Nanobody mutations against a Mucilaginibacter response regulator

The target is a response regulator from Mucilaginibacter, or possibly one domain of it: MKRILVIDDDEDLLEIFSLIFKDAGYNIVTSNHSETAQQIVEIGPDLVILDIRIAGSPQNGGEICSAIKQKFRDAPIPVLLISGETNISDIAFGCGADGFIKKPFDIDSLLTEIKHYFK

The starting binder is a nanobody (VHH): DVQLQESGGGLVQAGGSLRLSCAASGSISSFYMVGWWRQAPGKEREFVARILLNIRTELADSVKGRFTISIDSAENTLALQMNRLKPEDTAVYYCFAYNDRRYWGQGTQVTVSS

In silico complex, binder last:
Amino acid sequence: MKRILVIDDDEDLLEIFSLIFKDAGYNIVTSNHSETAQQIVEIGPDLVILDIRIAGSPQNGGEICSAIKQKFRDAPIPVLLISGETNISDIAFGCGADGFIKKPFDIDSLLTEIKHYFK
Amino acid sequence: DVQLQESGGGLVQAGGSLRLSCAASGSISSFYMVGWWRQAPGKEREFVARILLNIRTELADSVKGRFTISIDSAENTLALQMNRLKPEDTAVYYCFAYNDRRYWGQGTQVTVSS
């Protein structure tokens, strides 16, 4: 069973993700605050979906993405950024994210898209 | 831009029933979540009932067995059937819709006399 970690400060969106991914047969872990690279190691996700802006967080999503990529160089974990911002593609490129998801998103398209990131 | 408009509020005696309706200017079934929240005087807004992904219904414990939430796709409306009303159900009831943006109606007053 593949594990997905979703980090976003929007509790309604986290709940929607939890329902979608659980129904699709994934192990879902959600967080409404930033997680350090060490905390992410302990969670052990197969995919991270990460909001660029996390209210009250000392790090933004791009910084967290960069930290994940540095920490897991030998066993890479795919990271997708998620945002409603128009510059999400530039941010994803700059931090080494494997892709991005623009808000709002179509649920069926999302489920199809994420399959590409699992071995 | 989506607009939500509630109707059906009013004054009712305890034990009575009311049906709230919420009309949307956009397709109500296109939202990830639609529902009803309420706010009594001097209290914070609280959850009442919601439908997630057009299929999962959840109700607050305080209203389970008494309230029913439904979507009428043909009328493009969200409804809240409220039965066996109690004075503590007195509040302004707000229609809510979410698709990464949050949309609230203006509210409709429900008053339950003892």

The site combines helical residues of the target, including D12, E15, I16, L19 and I107, with loop residues such as D10, K103 and F105. The nanobody approaches it with its binding loops, CDR1, CDR2 and CDR3. Numbering runs sequentially along each chain and follows no antibody scheme.

Nothing here is measured in a lab: structures and outcomes alike are computed. Each candidate carries one mutation in the binder and is compared with the parent, the best design so far.

1. Due to L to F at position 52, in CDR2, the interaction is predicted to be undermined. The parent's leucine rests against the target's L19. The variant cannot be placed reliably, so we can only infer that a rigid ring fits this spot less well.

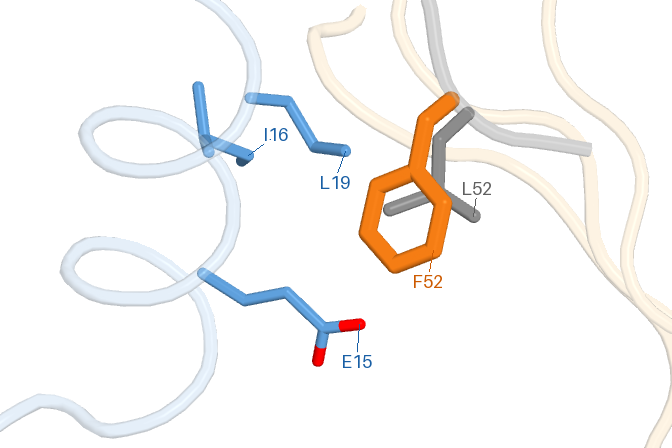
L to F at position 52 near the target's E15, I16 and L19, with the old side chain gray, the new one orange and target residues blue. Each close-up shows one of several predicted models, with close polar atoms joined by dashes; the description keeps to bonds found in a majority of the models.

2. With Y to T at position 98, in CDR3, the modelled grip on the target is far looser than before. Tyrosine hydrogen-bonds to the target's D10 and lies against D10 and D12. No dependable complex emerges with threonine, which keeps a hydroxyl but probably lacks the reach.

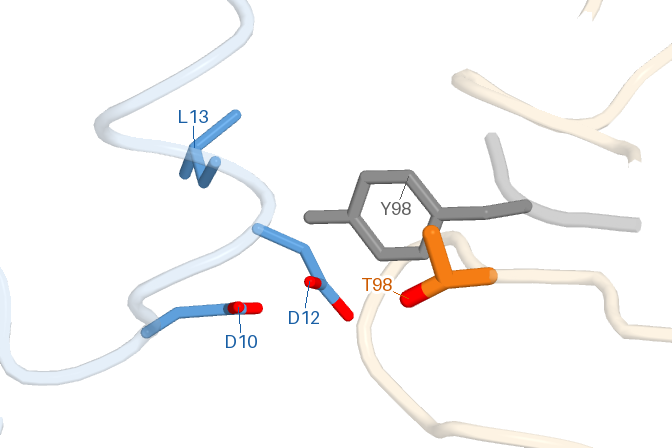
Y to T at position 98, with the target's D10, D12 and L13.

3. After R to Y at position 50, in CDR2, predicted engagement with the target fades sharply. Arginine forms a salt bridge with the target's E15, which neutral tyrosine cannot do. The variant's placement is uncertain, but the lost charge pairing is a plausible cause.

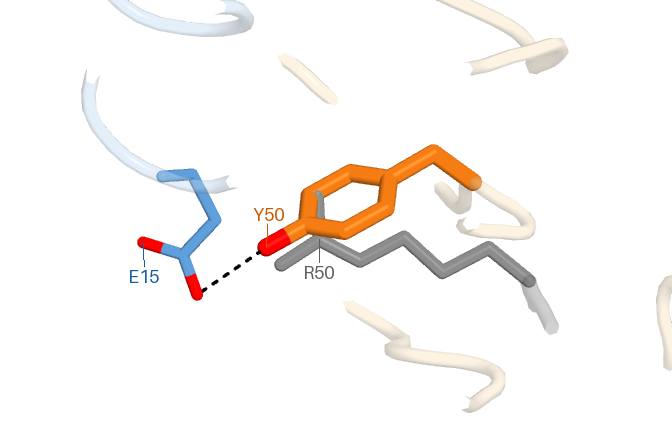
R to Y at position 50, with the target's E15.

4. Due to I to S at position 55, in CDR2, the computed interaction is greatly reinforced. Neither residue keeps a steady contact with the target, yet the binder's R56 gains a salt bridge with the target's D23, and its Y98 gains a hydrogen bond to the backbone of the target's L13. The effect appears indirect; perhaps a small polar residue lets the loop settle differently. This candidate becomes the parent.

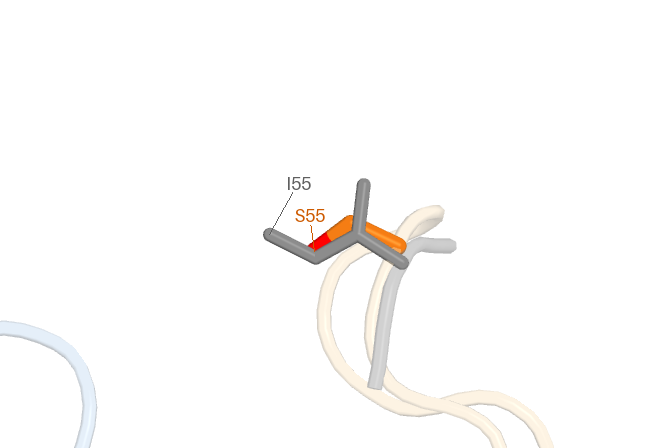
I to S at position 55, with no target residue close enough to be drawn.

5. With M to I at position 33, in CDR1, the predicted grip is tighter than before. Methionine touches the target's D12; isoleucine keeps that contact and adds I16. Its compact, branched side chain seems to suit this hydrophobic neighbor. I33 joins S55 in the parent.

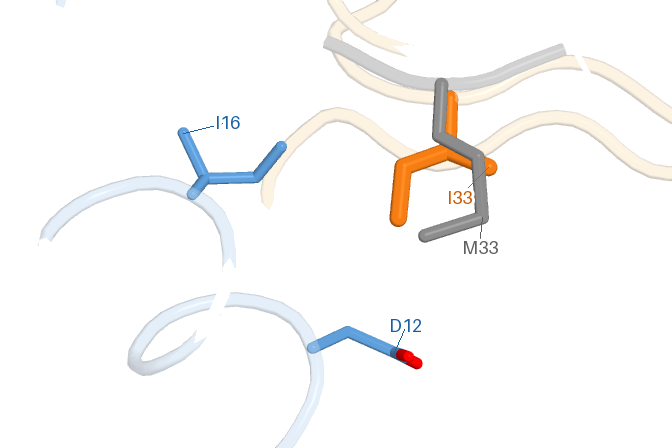
M to I at position 33, with the target's D12 and I16.

6. After L to V at position 53, in CDR2, modelled engagement falls away steeply. Leucine covers the target's hydrophobic I16, L19 and I20. Valine holds I16 and touches I107 but gives up L19 and I20, which suggests it is too short to span the patch.

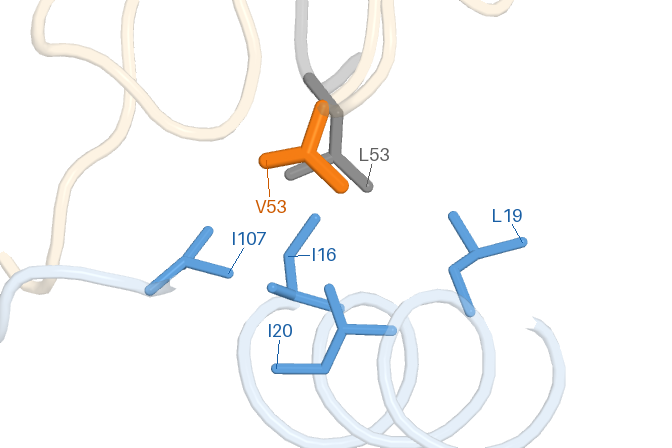
L to V at position 53, with the target's I16, L19, I20 and I107.

7. Due to L to F at position 53, the interaction is predicted to be severely undermined. Phenylalanine keeps leucine's partners and adds the target's I107, while the binder's D100 picks up the target's P104. However, the binder's R56 loses both its contact with L19 and its salt bridge with D23. The ring may win its extra contact by displacing the loop.

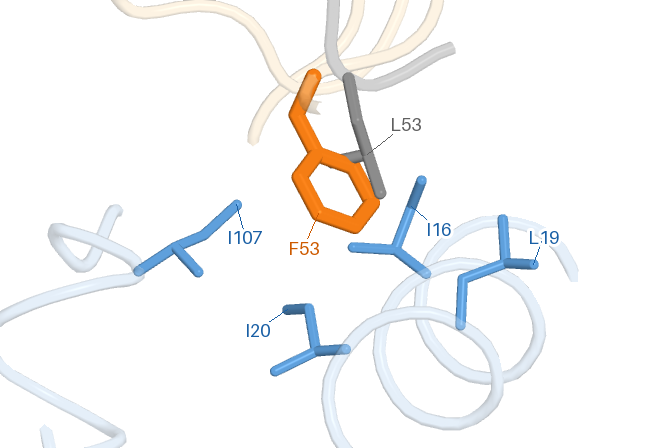
L to F at position 53, with the target's I16, L19, I20 and I107.

8. With D to S at position 100, in CDR3, the computed grip is tighter than before. Aspartate forms a salt bridge with the target's K103 but also sits near the like-charged D10. Serine still rests against K103 and has no charge. Removing the repulsion apparently outweighs losing the bridge. The parent now carries I33, S55 and S100.

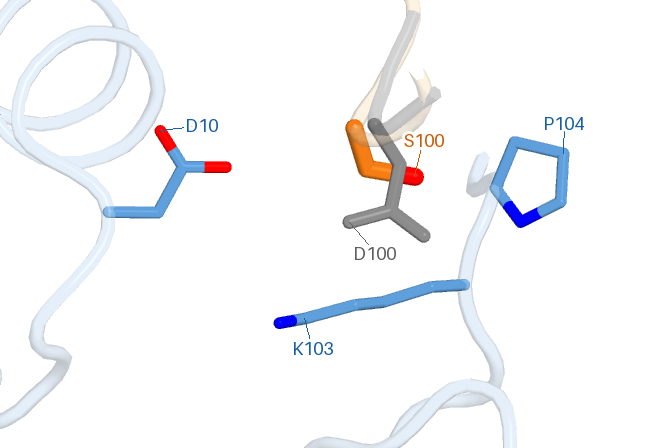
D to S at position 100, with the target's D10, K103 and P104.

9. After Y to M at position 32, in CDR1, predicted engagement fades markedly. Both residues lie against the target's I16, F105 and I107, but only tyrosine hydrogen-bonds to the F105 backbone. The binder's L52 regains the target's L19, while its N99 loses the target's P104. Hydrophobic contact alone seems insufficient here.

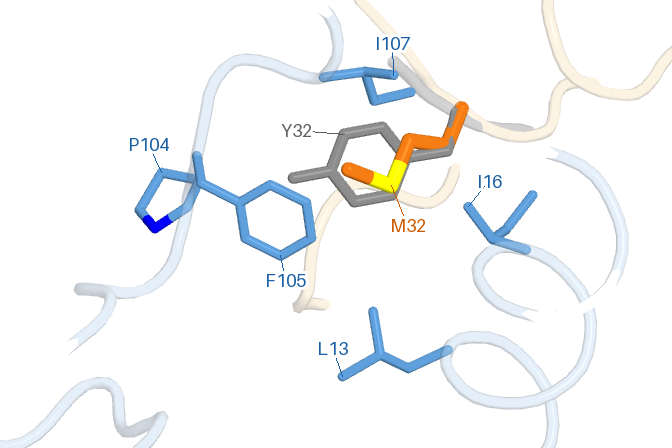
Y to M at position 32, with the target's I16, F105 and I107 among the residues drawn.

10. Due to Y to G at position 32, the modelled interaction is heavily undermined. Glycine has no side chain to supply tyrosine's hydrophobic contacts or its hydrogen bond to the target's F105. That probably explains why no trustworthy binding arrangement appears.

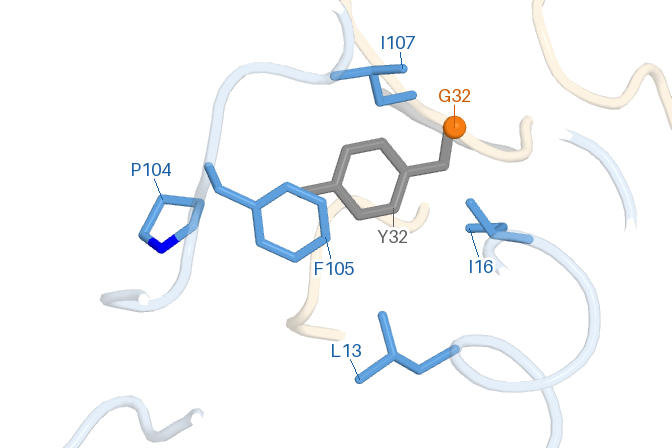
Y to G at position 32, with target residues including I16, F105 and I107.

11. With S to E at position 100, the predicted grip is much looser than before. Glutamate keeps serine's contact with the target's K103 and adds P104, but forms no salt bridge. The binder's N99 loses P104, although its L52 regains the target's L19. A longer side chain may crowd N99, and it returns negative charge to a position near the target's D10.

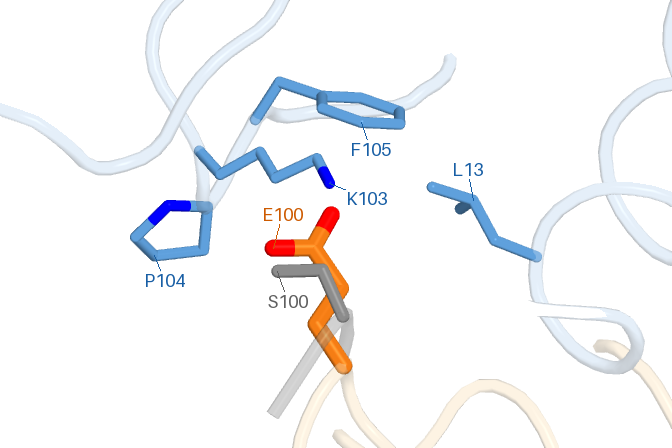
S to E at position 100, with the target's L13, K103, P104 and F105.

12. After S to P at position 100, computed engagement weakens. Proline also adds the target's P104 to the K103 contact, and again the binder's N99 loses P104. The salt bridge from the binder's R56 to D23 goes too. Proline is uncharged, so its constrained backbone is a likelier cause.

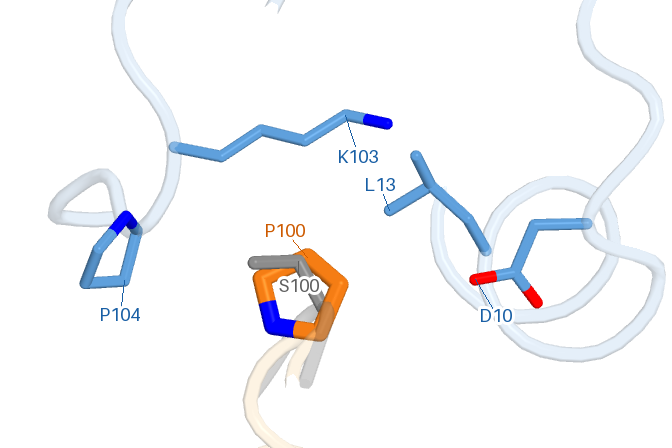
S to P at position 100, with the target's D10, L13, K103 and P104.

13. Due to L to I at position 53, the interaction is predicted to be undermined. Where leucine sits firmly on the target's I16, L19 and I20, isoleucine only grazes I16, I20 and I107. The binder's R56 loses L19 and D23 as well. These side chains are isomers, so shape appears to matter beyond size.

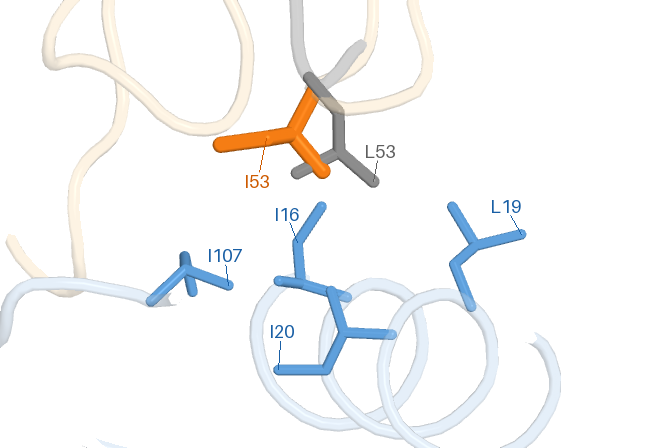
L to I at position 53, with the target's I16, L19, I20 and I107.

14. With N to G at position 99, in CDR3, the modelled grip is far looser than before. Asparagine leans on the target's P104, whereas the glycine variant has no reliable position on the target. Losing that contact, making the loop more flexible, or both could be responsible.

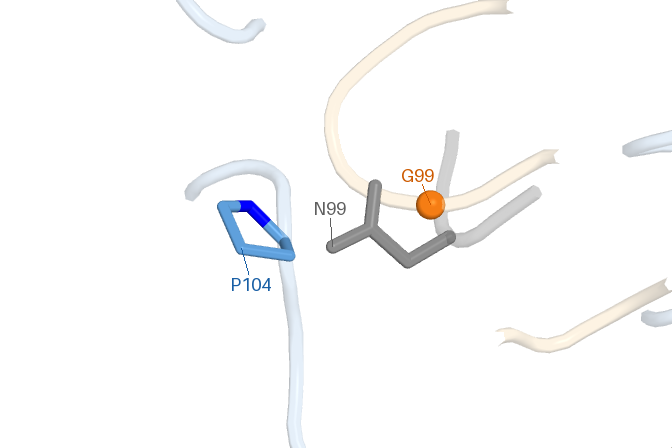
N to G at position 99, with the target's P104.

15. After R to A at position 101, in CDR3, predicted engagement remains about steady. Arginine only brushes the target's G84 and K103, and alanine makes no lasting contact. This side chain seems to contribute little. With no clear gain, the parent keeps R101.

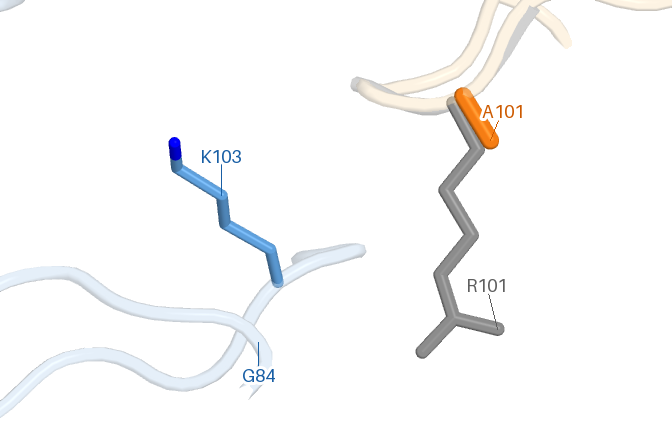
R to A at position 101, with the target's G84 and K103.

16. Due to S to R at position 100, the computed interaction is greatly undermined. Serine sits against the target's K103, so arginine would bring bulk and positive charge beside a lysine. This remains an inference, because the modelled complex is too uncertain to read.

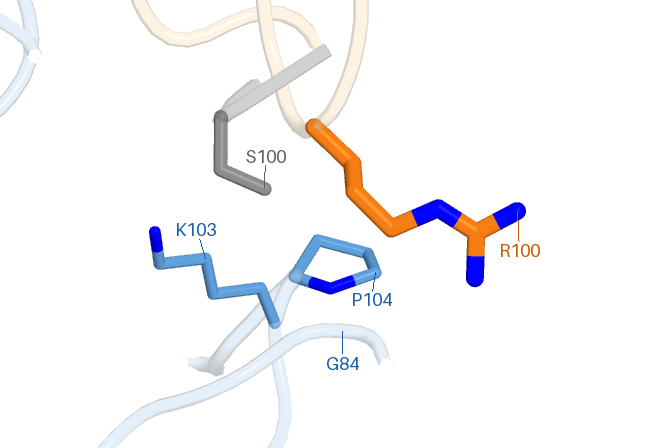
S to R at position 100, with the target's G84, K103 and P104.

17. With R to F at position 102, in CDR3, the predicted grip is much looser than before. Arginine forms salt bridges with the target's D10 and D12. The variant finds no convincing placement, plausibly because a nonpolar ring leaves these acids without their positive partner.

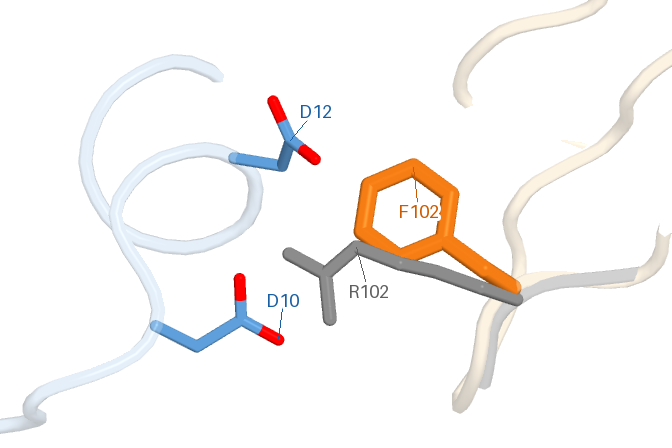
R to F at position 102, laid onto the parent's pose, with the target's D10 and D12.

18. After Y to W at position 32, modelled engagement fades. Tryptophan keeps the target's I16, F105 and I107 and adds L13, but lacks the hydrogen bond to the F105 backbone. The binder also loses R56's bridge to D23 and N99's contact with P104. A larger ring apparently cannot make up for these losses.

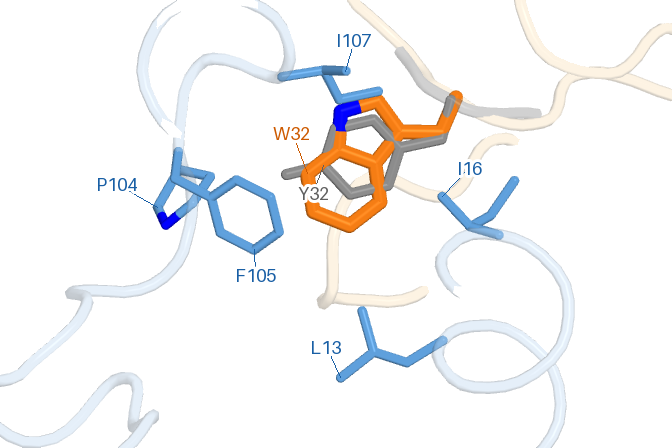
Y to W at position 32, with the target's L13, I16, P104, F105 and I107.

The best design overall is candidate 8, which combines M to I at position 33, I to S at position 55 and D to S at position 100. Its interface is modelled with confidence, and its predicted binding is far better than that of the starting nanobody: DVQLQESGGGLVQAGGSLRLSCAASGSISSFYIVGWWRQAPGKEREFVARILLNSRTELADSVKGRFTISIDSAENTLALQMNRLKPEDTAVYYCFAYNSRRYWGQGTQVTVSS

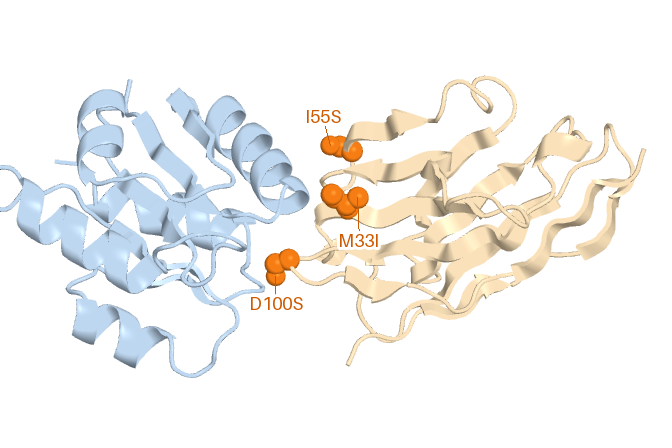
The final complex, with the target pale blue, the binder pale orange and the side chains that differ from the start as orange spheres.

The predictions favor a binder that fits the target's hydrophobic patch closely. Position 32 suits tyrosine, which covers I16, F105 and I107 while hydrogen-bonding to the F105 backbone. Position 33 favors isoleucine over methionine, and position 53 favors leucine across I16, L19 and I20. Position 52 fares better with leucine than with phenylalanine.

They also favor positive partners for the target's acids: binder R50 for E15, R102 for D10 and D12, and probably R56 for D23, although position 56 is never mutated. In CDR3, Y98 supplies reach and hydrogen bonds to the target's D10 and L13, N99 rests on the target's P104, and position 100 suits small, neutral serine. Serine is also preferred at position 55, away from direct contact, while position 101 tolerates alanine.

The changes to avoid, by these predictions, are charge or proline at position 100, glycine at 32 or 99, a short side chain at 98, loss of arginine at 50 or 102, and hydrophobic swaps at 32 or 53 that gain a contact at the expense of others.